# An antibody Fv against a RelE/ParE family toxin

The starting design is an antibody Fv that lies across a mostly helical face of its target, a bacterial RelE/ParE family toxin from a type II toxin-antitoxin system.

Target sequence: MPLLPIEFLPDAIAEAREAHQWYAQRSESAAERFMDELDVAIEAIQRSPERMAAYLHGTQRYLLKRFPYVIVFRVTGELIQVIAVAHGRQRPGYWQRRAK

Starting design: VH: QVQLVQSGAEVKKPGSSVKVSCKASGGSLKHSVVGWVRQAPGQGLEWVGSVAISSGTTNYARKFQGRVTITADKSSNIAYMELTSLRFEDTAVYYCARGHGYGILQELSGVQPALNVWGQGTTVTVSS VL: QSALTQPPSASGSPGQSVTISCTGTYNDVGDLDYVSWYQQHAGKVPKLMIFEVSKRPSGVPDRFSGSKSGNTASLTVSGLQAEDEADYYCSSSIISTKERVFGGGTKLTVL

The predicted pose of the binder on its target:
Amino acid sequence: MPLLPIEFLPDAIAEAREAHQWYAQRSESAAERFMDELDVAIEAIQRSPERMAAYLHGTQRYLLKRFPYVIVFRVTGELIQVIAVAHGRQRPGYWQRRAK
Amino acid sequence: QVQLVQSGAEVKKPGSSVKVSCKASGGSLKHSVVGWVRQAPGQGLEWVGSVAISSGTTNYARKFQGRVTITADKSSNIAYMELTSLRFEDTAVYYCARGHGYGILQELSGVQPALNVWGQGTTVTVSS
Amino acid sequence: QSALTQPPSASGSPGQSVTISCTGTYNDVGDLDYVSWYQQHAGKVPKLMIFEVSKRPSGVPDRFSGSKSGNTASLTVSGLQAEDEADYYCSSSIISTKERVFGGGTKLTVL
């Protein structure tokens, strides 16, 4: 069962970092749970990327269950590329320029 | 709040090794990076290396490469630093410190997180 | 020799502002986007005051601020108080080597 390699665009890393920092300054336990869900999401995407819902501009998405974030990614050949870790209040598709 | 408690002071002879422990309480180190920073008497802070707890991935300052081993036991919430072939100039207070490592993101980014929680320090004295 | 250069000392009178600089010494230290600042009182453990250039941890007074310009990061302490007398270290993450480096430290004296 080979897993495809995964990478995050720098902007996606920054978004995840900002989200985590926001929770960590308010609740260590919420920050821990956010990172746990992010780890689960990454594993799920790597294991079965084809099962994830289609999204805008040829991407796919994974919705976090307890946090208002969506992981936006695309599969390019043999690589999974995470384009955004988007908060639900962000304008849909704001990350479109990153998908090049 | 997470607190870091380190093992006690050590007196060692040149050529020997030392292993310092760092145990977290009041929270998990699971998504943390534990860094080791030393301070020789009257001197500044010097980064020794780090371990990302979830993955076990380590990074060492070039100066210590080959002499330092940093490990973690994430189930017991303990990180360790072992320094071998001790020299007189290794006499210092050794701090462990924690940063939010962002789990898998720390590995992907290569960024060392800022160190927001510090242990009390462990004095290591190298003398004959 | 540290890759981050700080002045060895700085001073100011109560109520004034003091700025401490931290300059990268080689071109790929442009990782100053990840500069953090640590305060250390004599005999105490270091404390994080600023991270990622300008962000303040919860509990750090807003009179501590950080910025950068080019390859120089700055810590500004406004409304200087006696308890601000301490050593201050800048530190950065070096992405290319995945290391952390500290500046040599600045002793801040409140006159």

Residues are numbered sequentially along each chain, not by an antibody convention. All structures and binding outcomes here are predictions from modeling, not measurements.

Heavy-chain CDR-H3 covers the middle of the site. Its R98 pairs with target E28, H100 rests on target H20, and Y102 lies against target R17, H20 and M35. Farther along the loop, I104, L105, L108 and S109 reach target D39, F8 and I13. In CDR-H1, heavy-chain K30 and H31 meet the target around E32, M35 and D36. Light-chain F51, E52, K55 and R56 line the target helix that carries R17, Q21 and Q25.

## The helix around target Q21 and Q25

In the variant with H to F at heavy-chain position 100, the interaction with the target is predicted to strengthen. The histidine lies on target H20, whereas the phenylalanine settles against target Q21 and A24. A nonpolar ring plausibly suits the alanine methyl and the hydrocarbon part of the glutamine. Light-chain S58 also gains a backbone hydrogen bond to target Q25, while heavy-chain Y102 leaves target R17. This becomes the best design so far.

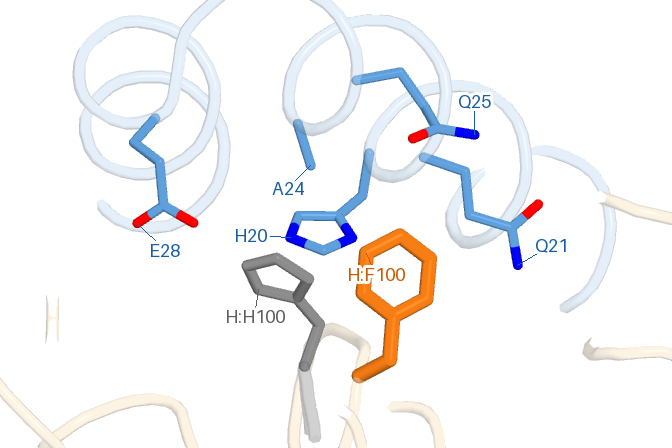
Heavy-chain H to F at position 100 near target H20, Q21 and A24, with the old side chain gray, the new one orange and target residues blue. These views use one predicted model apiece and draw its polar contacts as dashes; the description keeps to bonds found in a majority of the models.

The variant with F to Y at both heavy-chain position 100 and light-chain position 51 is expected to bind less avidly than the best design so far. Light-chain Y51 stays on target Q21 and adds a hydrogen bond to target Q25. Heavy-chain Y100, however, gives up target Q21 and A24 and only grazes H20. The lost packing may outweigh the new bond, though the mutations are not tested separately. Both phenylalanines stay.

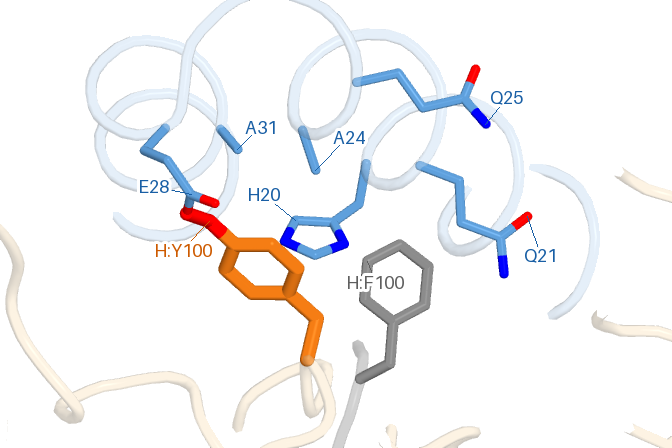
Heavy-chain F to Y at position 100, with target H20, Q21, A24 and Q25.

Relative to the best design so far, S to G at light-chain position 58 is predicted to bind about the same. The serine's backbone hydrogen bond to target Q25 disappears, and glycine makes no lasting contact. That bond therefore seems to contribute little. The serine is kept.

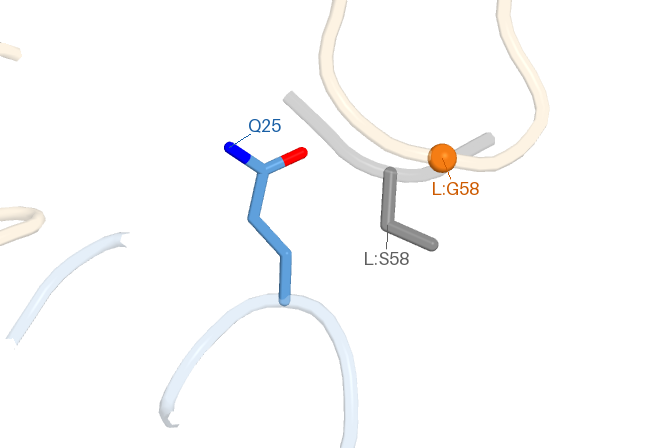
Light-chain S to G at position 58, beside target Q25.

## CDR-H1 and the center of CDR-H3

If K to N at heavy-chain position 30 and Y to K at heavy-chain position 102 are introduced, predicted binding is severely impaired. K30 normally forms a salt bridge with target D36. Y102 lies against target H20, M35 and L38 and hydrogen-bonds to D39 and the M35 backbone. The variant cannot be placed reliably on the target, so its contacts are unknown, but it lacks both a well-placed charge and a broad ring. It is dropped.

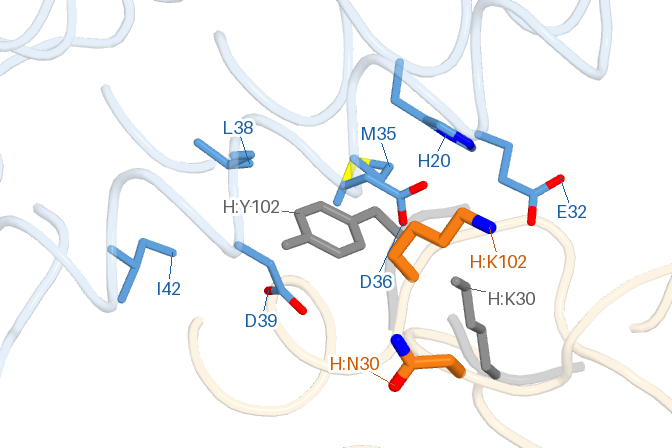
Heavy-chain K to N at position 30 and Y to K at position 102, with target M35, D36, L38 and D39.

With G to D at heavy-chain position 103 and I to V at light-chain position 95, modeled engagement of the target intensifies. Neither position holds a steady target contact before or after. Neighboring heavy-chain Y102 gains a hydrogen bond to the backbone of target D39 and leaves target H20. Replacing a flexible glycine might adjust the loop, but the contacts do not settle the cause. Both mutations are carried forward.

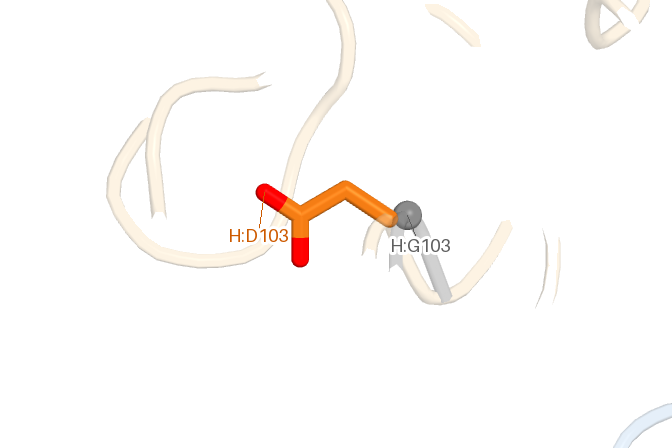
Heavy-chain G to D at position 103, with no target residue close enough to be drawn.

## The light-chain edge

In the variant with F to N at light-chain position 51 and K to R at light-chain position 55, the predicted interaction is greatly weakened. F51, a framework residue, normally rests on target Q21. K55 hydrogen-bonds to the same glutamine and pairs with target E18, despite the like charge of target R17 nearby. No dependable pose emerges for the variant. Arginine keeps the charge, which makes the missing ring a plausible but unproven cause. Neither mutation is kept.

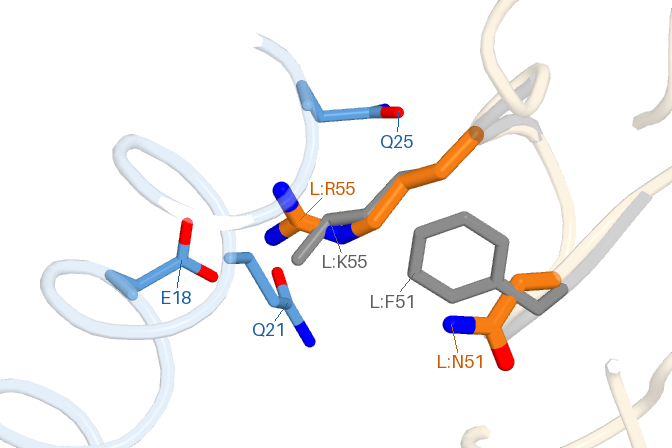
Light-chain F to N at position 51 and K to R at position 55, laid onto the earlier design's pose near target E18, Q21 and Q25.

The variant with F to N at light-chain position 51 and P to G at light-chain position 57 is expected to bind far less avidly than the best design so far. The small, polar asparagine only brushes target Q21, and glycine loses the proline's faint contact with target Q25. Light-chain R56 and S58 both lose their backbone hydrogen bonds to Q25. Removing the ring and the rigid proline together may loosen CDR-L2, and the variant is set aside.

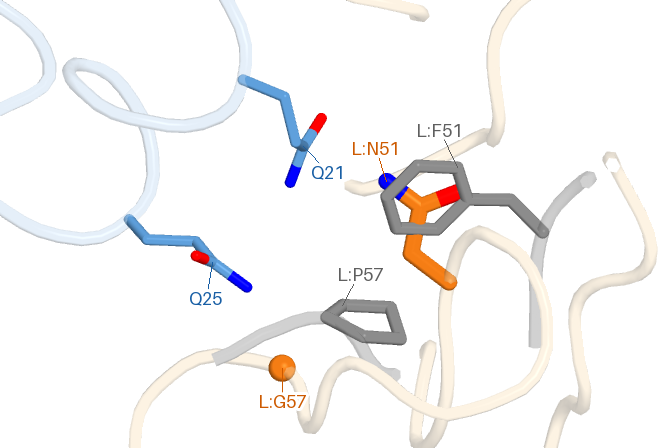
Light-chain F to N at position 51 and P to G at position 57, with target Q21 and Q25.

## From target F8 to the acidic patch

Relative to the best design so far, I to E at heavy-chain position 104 with L to T at heavy-chain position 108 is predicted to bind much worse. I104 sits loosely by target D39 and I42, and L108 lies on target F8, but neither replacement keeps a contact. Glutamate may be repelled by D39, and threonine is probably too short and polar for F8. The pose shifts, with heavy-chain R98 losing its salt bridge to target E28 and heavy-chain F100 leaving target A24. The pair is discarded.

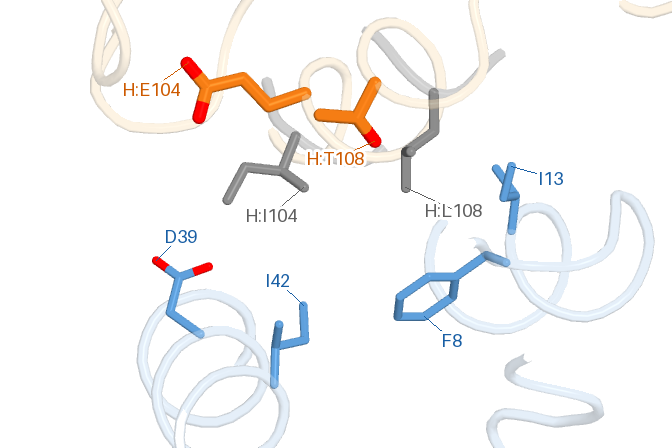
Heavy-chain I to E at position 104 and L to T at position 108, with target F8, I13, D39 and I42.

If K to L at heavy-chain position 30 and H to Y at heavy-chain position 31 are introduced, the forecast is a large loss of binding. K30 pairs with target D36, while H31 hydrogen-bonds to target E32, D36 and D39 and rests against M35. The model finds no convincing placement for the variant. Leucine cannot form a salt bridge, and tyrosine may be too large to take over the histidine's role among these acids. K30 and H31 stay.

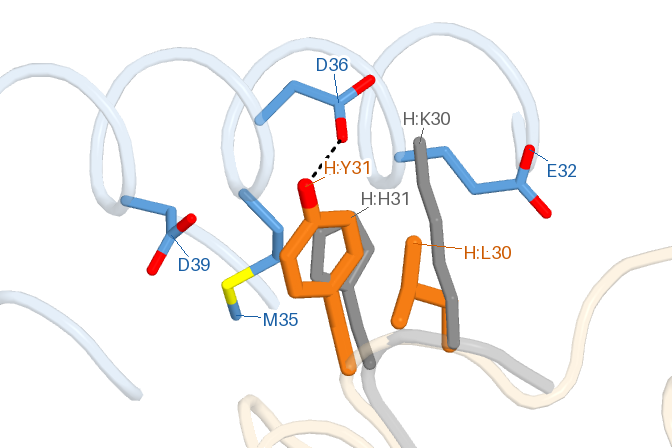
Heavy-chain K to L at position 30 and H to Y at position 31, with target E32, M35, D36 and D39.

With G to S at heavy-chain position 101 and Y to N at heavy-chain position 102, predicted engagement wanes sharply. G101 only skims target H20 and M35, while Y102 covers target M35 and L38 and hydrogen-bonds to both the side chain and backbone of D39. The variant's pose is too uncertain to interpret. Asparagine lacks the ring's reach and surface, and serine may crowd the loop. Neither is adopted.

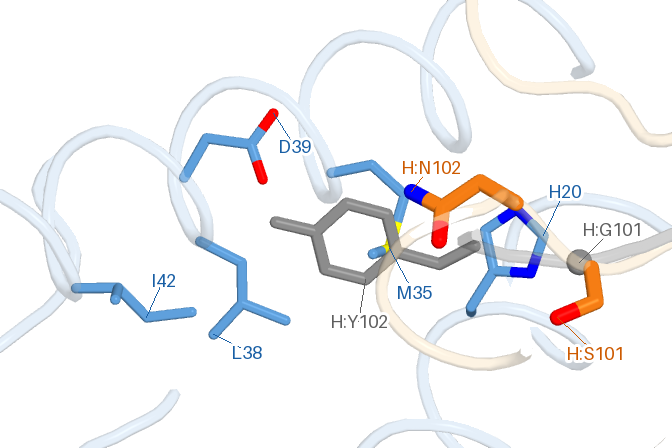
Heavy-chain G to S at position 101 and Y to N at position 102, with target H20, M35, L38 and D39.

In the variant with S to R at heavy-chain position 54 and L to I at heavy-chain position 108, the computed interaction is strengthened. The serine in CDR-H2 has no steady contact, but the long, positive arginine forms a salt bridge with target D39. Isoleucine stays on target F8 as leucine does, and heavy-chain I104 now fits against target I42. The salt bridge is an appealing explanation, although either mutation could contribute. This becomes the best design so far.

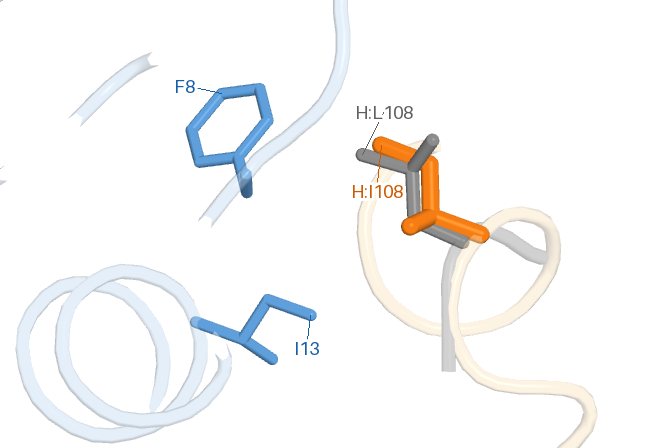
Heavy-chain L to I at position 108, with target F8 and I13.

## CDR-H3 and the surrounding loops

The variant with Y to W at heavy-chain position 102 and S to I at light-chain position 58 is expected to bind less avidly than the best design so far. Tryptophan retains target M35, L38 and a hydrogen bond to D39, but loses the bond to the D39 backbone. Light-chain I58 leans on target Q25 instead of hydrogen-bonding to it, and light-chain R56 loses its own bond there. Heavy-chain I104 also leaves target I42. The larger ring appears to replace tyrosine only in part, and the variant is not kept.

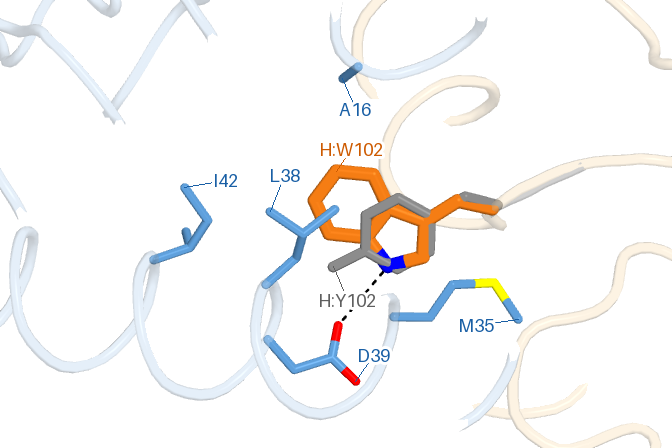
Heavy-chain Y to W at position 102, with target M35, L38, D39 and I42.

Relative to the best design so far, R to T at heavy-chain position 54 with F to Y at heavy-chain position 100 is predicted to bind much worse. Short, uncharged threonine loses the salt bridge to target D39. Tyrosine again sits loosely, only brushing target Q21, A24 and Q25, which suggests that its hydroxyl fits this spot poorly. Heavy-chain I104 also slips off target I42. R54 and F100 stay.

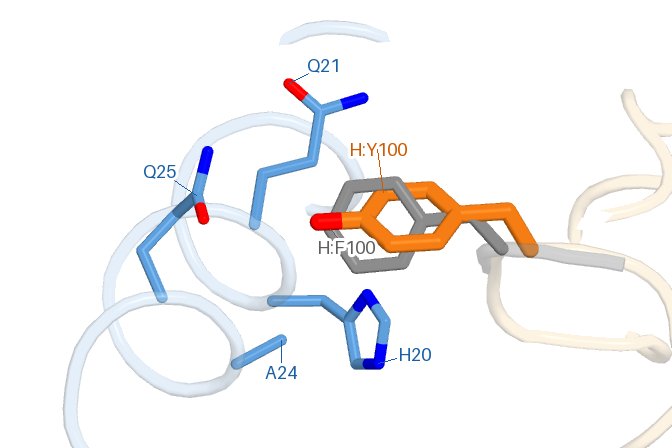
Heavy-chain F to Y at position 100, with target H20, Q21, A24 and Q25.

If S to R at heavy-chain position 28 and F to L at heavy-chain position 100 are introduced, modeled binding is heavily impaired. The arginine, like the serine, merely grazes target E32 and forms no salt bridge. Leucine loses the ring's contact with target Q21 and A24. Position 100 thus seems to need the size and flat shape of phenylalanine as well as its nonpolar character. Both mutations are dropped.

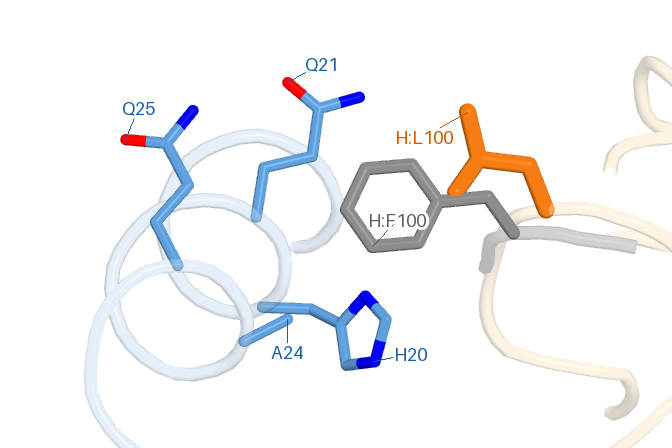
Heavy-chain F to L at position 100, with target H20, Q21, A24 and Q25.

With V to I at light-chain position 95, predicted engagement persists essentially unchanged. Neither residue makes steady contact with the target. Because this restores the starting residue at no clear cost, the earlier gain more likely comes from its partner mutation, G to D at heavy-chain position 103. The valine remains.

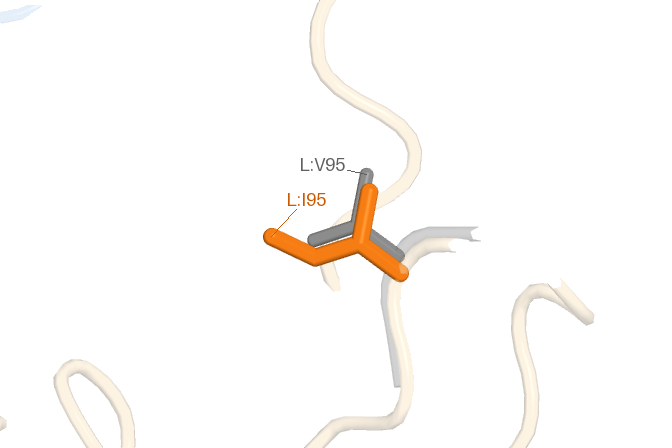
Light-chain V to I at position 95, with no target residue close enough to be drawn.

In the variant with Y to I at heavy-chain position 102 and R to M at light-chain position 56, the predicted interaction is much weaker. Isoleucine lies against target H20 and M35 but loses L38, and its side chain cannot hydrogen-bond to D39. Light-chain M56 only brushes target Q25, without the arginine's backbone hydrogen bond. Nonpolar contact alone seems a poor substitute at these sites, and neither mutation is kept.

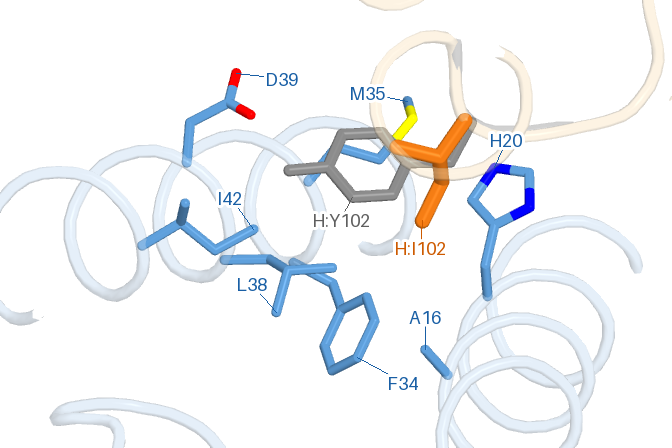
Heavy-chain Y to I at position 102, with target H20, M35, L38 and D39.

The variant with Y to Q at light-chain position 34 and F to T at light-chain position 51 is expected to bind far less avidly than the best design so far. Y34 is only lightly in contact with target R17, whereas F51 rests on target Q21. No trustworthy pose is found. The result fits the other variants with a small polar residue at position 51, though each carries a second mutation. This one is also set aside.

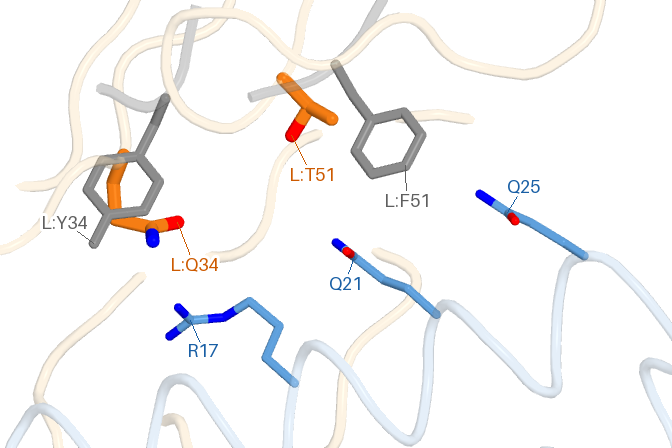
Light-chain Y to Q at position 34 and F to T at position 51, with target R17, Q21 and Q25.

## The resulting interface

The best design overall carries heavy-chain S to R at position 54, H to F at position 100, G to D at position 103 and L to I at position 108, plus light-chain I to V at position 95. Its interface is modeled with confidence, and it is predicted to bind far better than the starting design.

Final design: VH: QVQLVQSGAEVKKPGSSVKVSCKASGGSLKHSVVGWVRQAPGQGLEWVGSVAIRSGTTNYARKFQGRVTITADKSSNIAYMELTSLRFEDTAVYYCARGFGYDILQEISGVQPALNVWGQGTTVTVSS VL: QSALTQPPSASGSPGQSVTISCTGTYNDVGDLDYVSWYQQHAGKVPKLMIFEVSKRPSGVPDRFSGSKSGNTASLTVSGLQAEDEADYYCSSSIVSTKERVFGGGTKLTVL

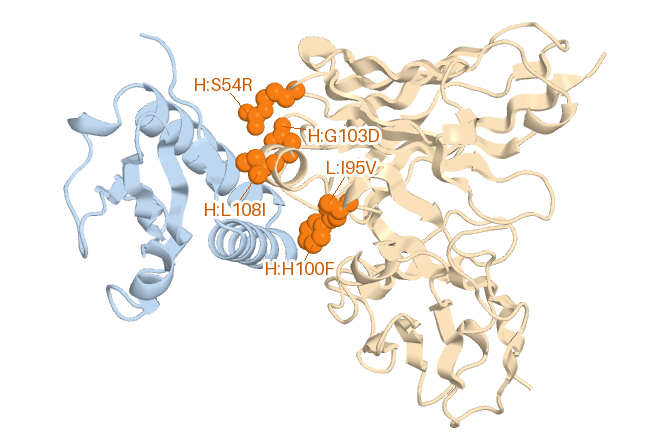
The whole final complex, with the target pale blue, the binder pale orange and side chains that differ from the start as orange spheres.

The predictions favor positive or hydrogen-bonding side chains facing the target's acids: heavy-chain K30 at D36, R54 at D39, R98 at E28, and H31 among E32, D36 and D39. Light-chain E52 and K55 likewise complement target R17 and E18.

They also favor particular rings. Phenylalanine at heavy-chain position 100, the only gain isolated by a single mutation, suits target Q21 and A24, and light-chain F51 shares Q21. Tyrosine at heavy-chain position 102 both covers target M35 and L38 and hydrogen-bonds to D39. Branched nonpolar residues at heavy-chain positions 104, 105 and 108 suit the surface around target I42 and F8. Aspartate at heavy-chain position 103 appears to help indirectly, while light-chain position 58 tolerates glycine and light-chain position 95 takes valine or isoleucine.

The changes to avoid, inferred mostly from paired mutations, are replacing those rings even with similar ones, removing the positive charges that face target D36 and D39, and putting acidic or small polar residues at heavy-chain positions 104 and 108.